A binder for the DNA/RNA-binding protein Alba from Candidatus Micrarchaeota faced a chemically mixed site. On this largely helical surface, nonpolar side chains that favor burial lay among polar and charged groups that are costly to strip of water without a replacement partner.

The target sequence was: MADEMNVANDETRTEEEGRKTNETNIVYIGKKPTMNYVLAVVTQFNNGMNEVSIKARGNSISKAVDVKEIVINKFLTDVKQKDISTASEELTNEDGSKSKVSSINITLMK

The starting binder, a nanobody of 116 residues, was: QVQLQESGGGLVQAGGSLRLSCAASGNISSNYAMGWYRQAPGKEREFVAGIYEVVTLYADSVKGRFTISRDNAKNTVYLQMNSLKPEDTAVYYCAAWTADGKDEYWGQGTQVTVSS

A model of the two together, with the target as the first chain:
Amino acid sequence: MADEMNVANDETRTEEEGRKTNETNIVYIGKKPTMNYVLAVVTQFNNGMNEVSIKARGNSISKAVDVKEIVINKFLTDVKQKDISTASEELTNEDGSKSKVSSINITLMK
Amino acid sequence: QVQLQESGGGLVQAGGSLRLSCAASGNISSNYAMGWYRQAPGKEREFVAGIYEVVTLYADSVKGRFTISRDNAKNTVYLQMNSLKPEDTAVYYCAAWTADGKDEYWGQGTQVTVSS
Repeated sequence: MADEMNVANDETRTEEEGRKTNETNIVYIGKKPTMNYVLAVVTQFNNGMNEVSIKARGNSISKAVDVKEIVINKFLTDVKQKDISTASEELTNEDGSKSKVSSINITLMK
Repeated sequence: QVQLQESGGGLVQAGGSLRLSCAASGNISSNYAMGWYRQAPGKEREFVAGIYEVVTLYADSVKGRFTISRDNAKNTVYLQMNSLKPEDTAVYYCAAWTADGKDEYWGQGTQVTVSS
């Protein structure tokens, strides 16, 4: 179980370690194994959510796609990809410098 | 390679119980996700229950009636099926995934038949 967020993501940049946000419909992909995030997504649908978003940045984007494919093809075949969007985001590094990073938001629905 | 071997299937009357076992052998780790799927005639294979570390999941159709558990010392996963209904009739498959989700393994399946 790992994840927290939604609107908090709009107010702060989240460098998640795979922790769940407090809004139960968003899963942020971090450093944990892929199957942790698969189970987090499946759990949200099983708890009654009709939509779940998978969000990732940079090197985690491939894992986000893996998570979506495993959820849809192996666990919840009645769930569909509603939307996929990408963006370029600016991050402020610890030394104050700026970096751009790609991000993805994959929205799944029943 | 990982090999999965199911057992415990059979014929049971509605309202009865069965316990399925899935023994895993080969190069398997306790951090693999494991689970049960089922396929009824003319239907697609559907998820039934899964376990990863201490987290368990169930399909809505079996919640409260089925319990998945795992004995890491024996590399075995169990599915206790209670209050069985005719619609639970299916071939039940054990599955396992590596923690990174890149490799999957399947057993040959065991038939469960629930008579009215």

None of these binders was made or assayed, and all structures and binding effects are predictions. Residues are numbered sequentially along each chain, not by an antibody scheme. Each variant was built on and compared with the reference, the best design up to that point.

## Variant 1: A33I

A33I enlarged the binder's Ala33 in CDR1, whose contacts were unknown because the starting design had no reliable placement on the target. The model suggested that the change loosened binding. The variant could not be placed either, leaving no structural explanation.

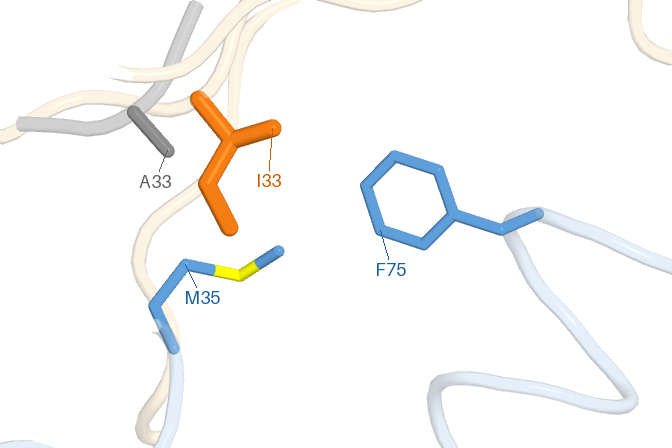
A33I near the target's Met35 and Phe75, with the old side chain gray, the new one orange and target residues blue. Here and below, any dashes link polar atoms that lie close in one sampled model; the text goes by what most predictions agree on, which may be fewer bonds.

## Variant 2: W97F

W97F replaced Trp97 in CDR3, which likewise had no assignable contacts. With this change the complex was predicted to be more stable, and the variant became the reference. A defined binding mode emerged, with Phe97 against the target's Lys74. The smaller ring probably fitted better beside the lysine's hydrocarbon stem.

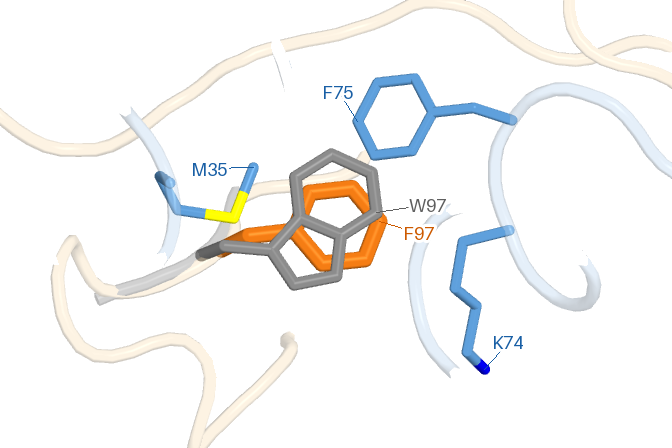
W97F with the target's Met35, Lys74 and Phe75.

## Variant 3: F97M + A99L

F97M + A99L altered two CDR3 residues. Phe97 had rested on the target's Lys74, while Ala99 had lain against Pro33 and formed backbone-to-backbone hydrogen bonds with Thr34 and Met35. The prediction classed the pair as strongly affinity-reducing. No reliable complex remained, and either change might have been responsible.

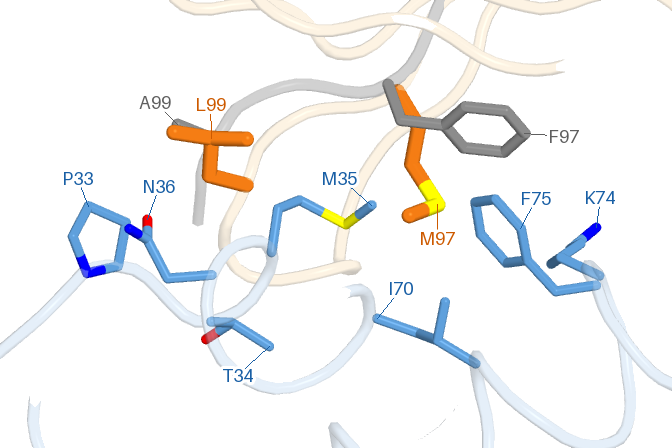
F97M + A99L superimposed on the reference pose, near the target's Pro33, Thr34, Met35 and Lys74.

## Variant 4: F97Y

F97Y added a hydroxyl to the ring that met the target's Lys74. It had essentially no effect on predicted binding, and Phe97 was retained. Tyr97 only grazed the lysine, so the hydroxyl seemed tolerated without offering an advantage.

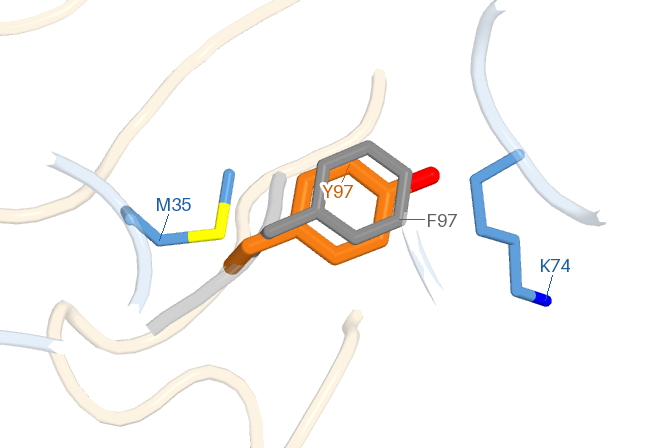
F97Y beside the target's Met35 and Lys74.

## Variant 5: L57F + D100S

L57F + D100S combined changes in CDR2 and CDR3. Leu57 had contacted the target's Leu39, Val42 and Thr43, and Asp100 had made a backbone hydrogen bond to Thr34. The variant was modeled as neither a stronger nor a weaker binder, and the reference stood. Phe57 lay against Val42 and Phe75, while Ser100 kept the hydrogen bond. Both changes might have been neutral, or their effects might have canceled.

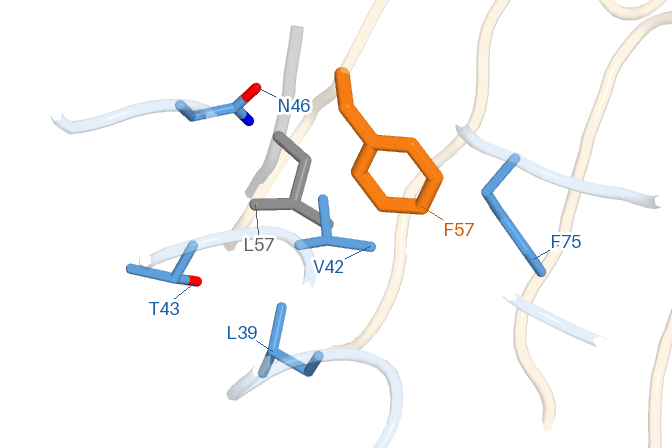
L57F among the target's Leu39, Val42, Thr43, Asn46 and Phe75.

## Variant 6: Y52S

Y52S shortened Tyr52 in CDR2, which had covered the target's Met35, Asn36 and Leu39 and hydrogen-bonded to Asn36. In the model, this appeared to impair binding severely. The binder lost its defined placement. Serine retained a hydroxyl but presumably lacked the length to reach Asn36 or shield Leu39.

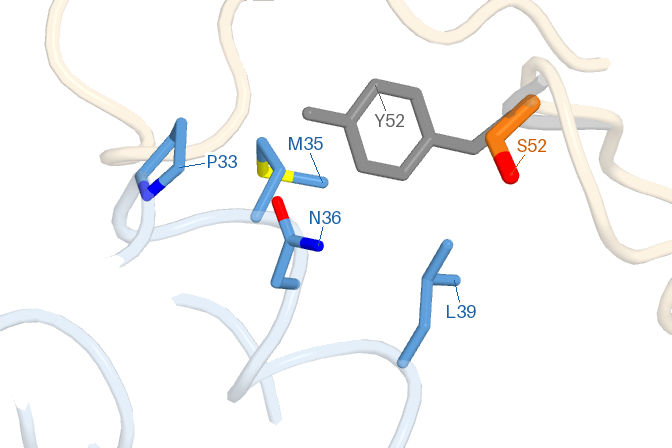
Y52S overlaid on the reference pose, with the target's Pro33, Met35, Asn36 and Leu39.

## Variant 7: E104D

E104D removed a methylene from Glu104 in CDR3, the salt-bridge partner of the target's Lys74. The model suggested much looser binding, and it gave no dependable arrangement of the two proteins. Since the charge was conserved, the likely fault was that the carboxylate no longer reached the lysine.

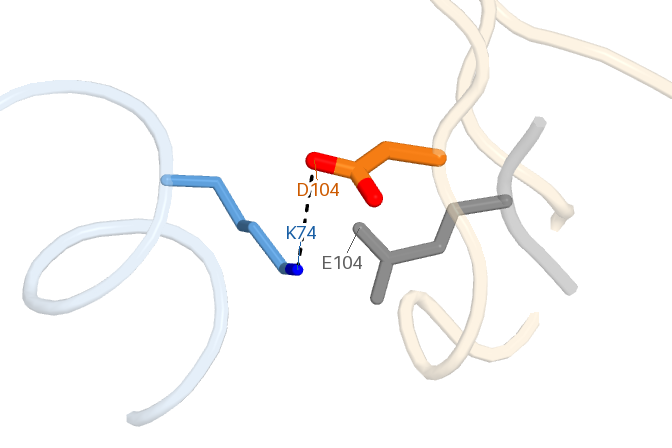
E104D and the target's Lys74.

## Variant 8: A99E

A99E introduced an acid at the binder's Ala99, which had touched the target's Pro33 and bonded to the backbone of Thr34 and Met35. The resulting complex was expected to be more stable, and Glu99 entered the reference. Its contacts were the same as alanine's and did not explain the gain. One possibility was electrostatic, since Thr34 and Met35 began a helix, and the amino end of a helix favors nearby negative charge.

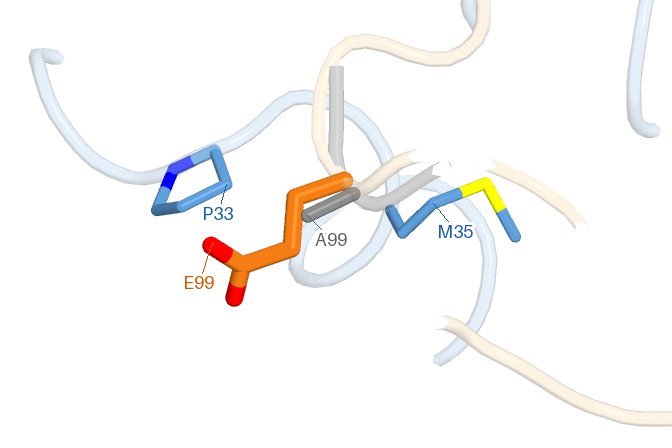
A99E next to the target's Pro33 and Met35.

## Variant 9: E104G

E104G removed the binder side chain that paired with the target's Lys74. The change was computed to be strongly affinity-reducing. Gly104 made no persistent contact with the target. Together with the aspartate result, this implied that the position needed both the charge and the length of glutamate.

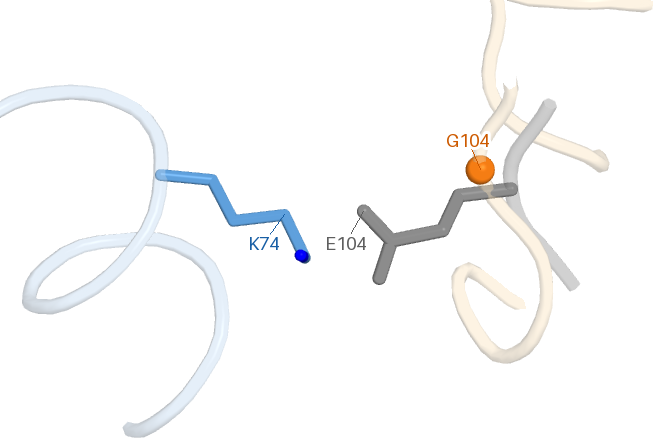
E104G and the target's Lys74.

## Variant 10: E99L

E99L put a nonpolar residue in place of Glu99, which had sat against the target's Pro33 and the backbone of Thr34 and Met35. It greatly weakened predicted binding, and no credible complex was found. Uncharged bulk seemed unsuited to this polar helix end, and Leu99 alone might have sufficed to undo variant 3.

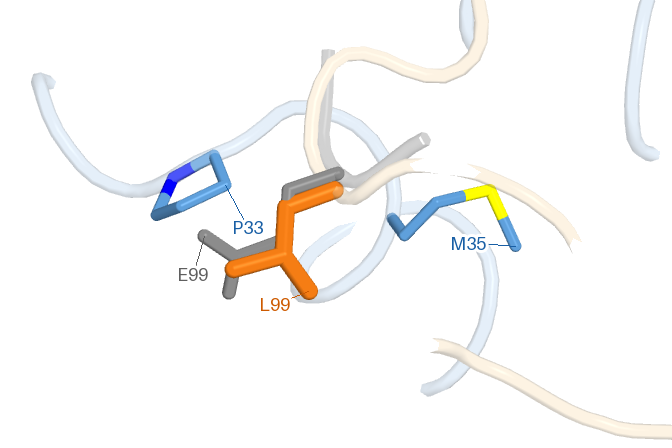
E99L beside the target's Pro33 and Met35.

## Variant 11: T98R

T98R placed a long, positive side chain at Thr98 in CDR3, which had only brushed the target's Met35. This variant was predicted to be the weaker binder and was set aside. Arg98 made the same marginal contact, so the interface offered no clear reason for the loss.

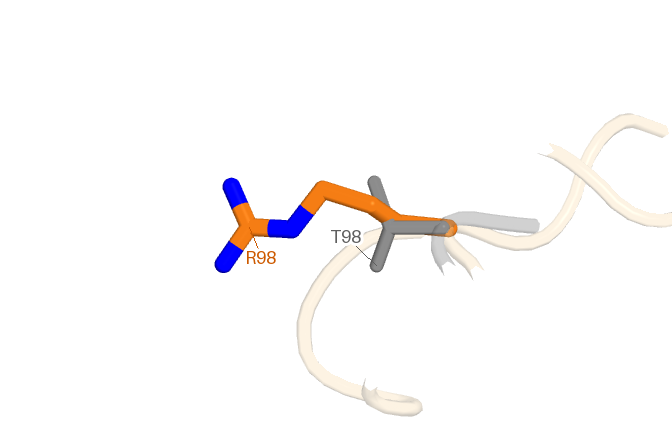
T98R, with no target residue near enough to be drawn.

## Variant 12: E99M

E99M exchanged the binder's glutamate at the target's Pro33, Thr34 and Met35 for an unbranched, neutral residue of similar length. The modeled change appeared to impair binding heavily. Again the binder had no trustworthy placement, which suggested that the benefit of glutamate came from its carboxylate rather than its length.

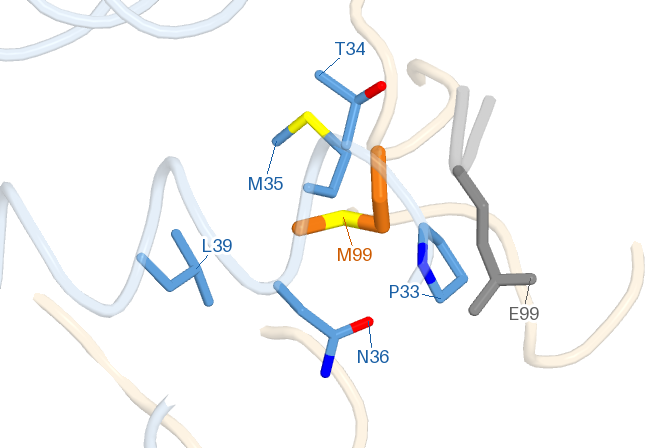
E99M superimposed on the reference pose, near the target's Pro33, Thr34, Met35, Asn36 and Leu39.

## Variant 13: D100S

D100S, now made alone, replaced the binder residue that formed a backbone hydrogen bond to the target's Thr34. The model indicated looser binding. Ser100 preserved that bond, so the cost may have come from losing negative charge near the helix end. Phe57 might have offset such a cost in variant 5, although the reference had since changed.

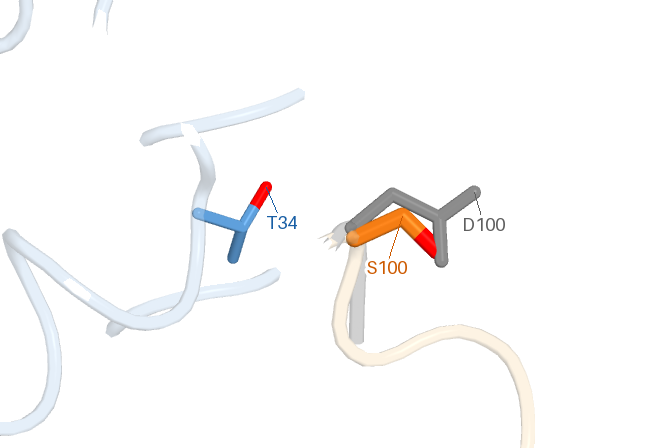
D100S and the target's Thr34.

## Variant 14: A33L

A33L extended the binder's Ala33, which in the reference touched the target's Met35. With leucine there, the complex was predicted to be more stable, and the change was carried forward. Leu33 reached Phe75 as well as Met35, and the binder's Phe97 gained contact with Met35, consistent with a better-filled hydrophobic cluster. Isoleucine's earlier loss might have reflected its branching near the backbone or the different design in which it was tried.

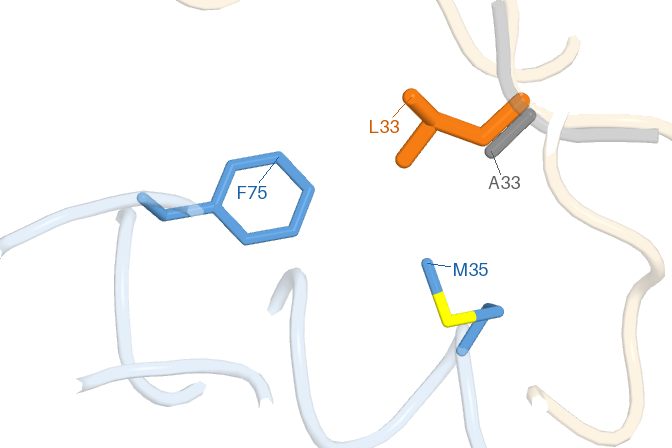
A33L with the target's Met35 and Phe75.

## Variant 15: E99T

E99T set a short, branched, polar residue where Glu99 had met the target's Pro33, Thr34 and Met35. The prediction classed it as strongly affinity-reducing. Yet Thr99 kept the packing and backbone hydrogen bonds, and the binder's Leu33 gained contact with the target's Leu39. The contacts thus left the loss unexplained, although it fitted the idea that anything larger than alanine needed negative charge here.

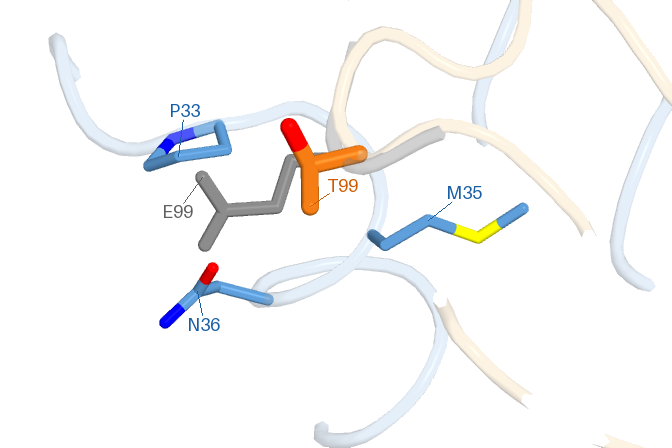
E99T near the target's Pro33, Met35 and Asn36.

## Variant 16: Y52K + L57I

Y52K + L57I changed two CDR2 residues. Tyr52 had lain on the target's Met35, Asn36 and Leu39, with a hydrogen bond to Asn36, and Leu57 had touched Leu39 and Val42. The pair improved predicted binding and became the reference.

Lys52 kept the Asn36 hydrogen bond and the Leu39 contact, apparently supplying the reach that serine lacked. Ile57 added Asn46 and Phe75 to leucine's contacts, and the binder's Phe97 now also met Phe75. Closer nonpolar packing was a plausible cause, but neither change could be credited separately.

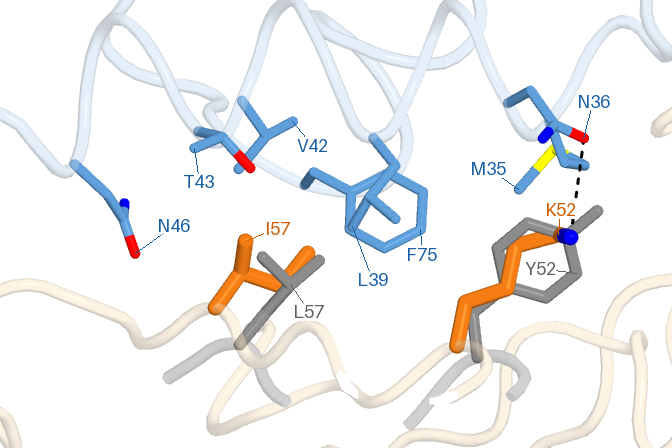
Y52K + L57I with the target's Met35, Asn36, Leu39, Val42, Asn46 and Phe75.

## The resulting design

The best design overall carried A33L + Y52K + L57I + W97F + A99E. It had a confidently modeled interface and was predicted to bind far better than the starting nanobody.

Its sequence was: QVQLQESGGGLVQAGGSLRLSCAASGNISSNYLMGWYRQAPGKEREFVAGIKEVVTIYADSVKGRFTISRDNAKNTVYLQMNSLKPEDTAVYYCAAFTEDGKDEYWGQGTQVTVSS

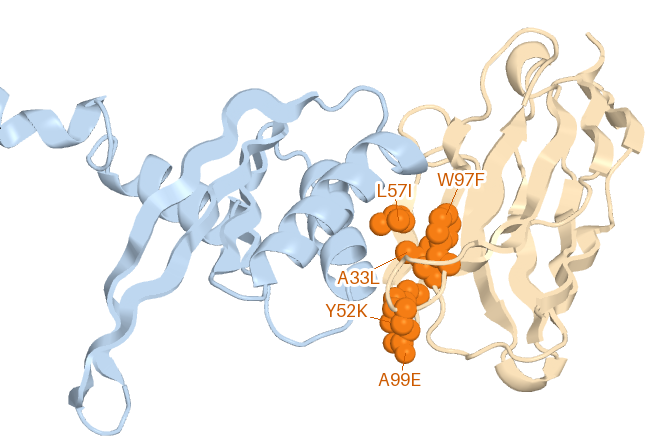
The whole final complex, with the target pale blue, the binder pale orange and side chains that differ from the start as orange spheres.

## What the site favored

The predictions favored nonpolar cover for the target's Met35, Leu39, Val42 and Phe75. The binder supplied it through Leu33, Ile57 and an aromatic ring at 97, where phenylalanine or tyrosine did better than tryptophan. Phe47 and Val55, never varied, added to this cover. Position 52 appeared to need a long side chain with a polar tip, able to lie across the target's Leu39 and hydrogen-bond to Asn36.

Around this core, the models favored acids in CDR3: Glu104 to reach the target's Lys74, and Glu99 and Asp100 at the helix end formed by Thr34 and Met35. Other polar contacts went unexamined by substitution, with the binder's Tyr37 bonding to Lys74, Tyr58 and Lys63 to Asn46, and Asp60 to Lys110.

The predictions argued against shortening binder residues 52 or 104, placing leucine, methionine or threonine at 99, introducing arginine at 98, or replacing Asp100 with serine alone. As positions 99 and 100 illustrated, keeping the same contacts did not guarantee the same predicted affinity.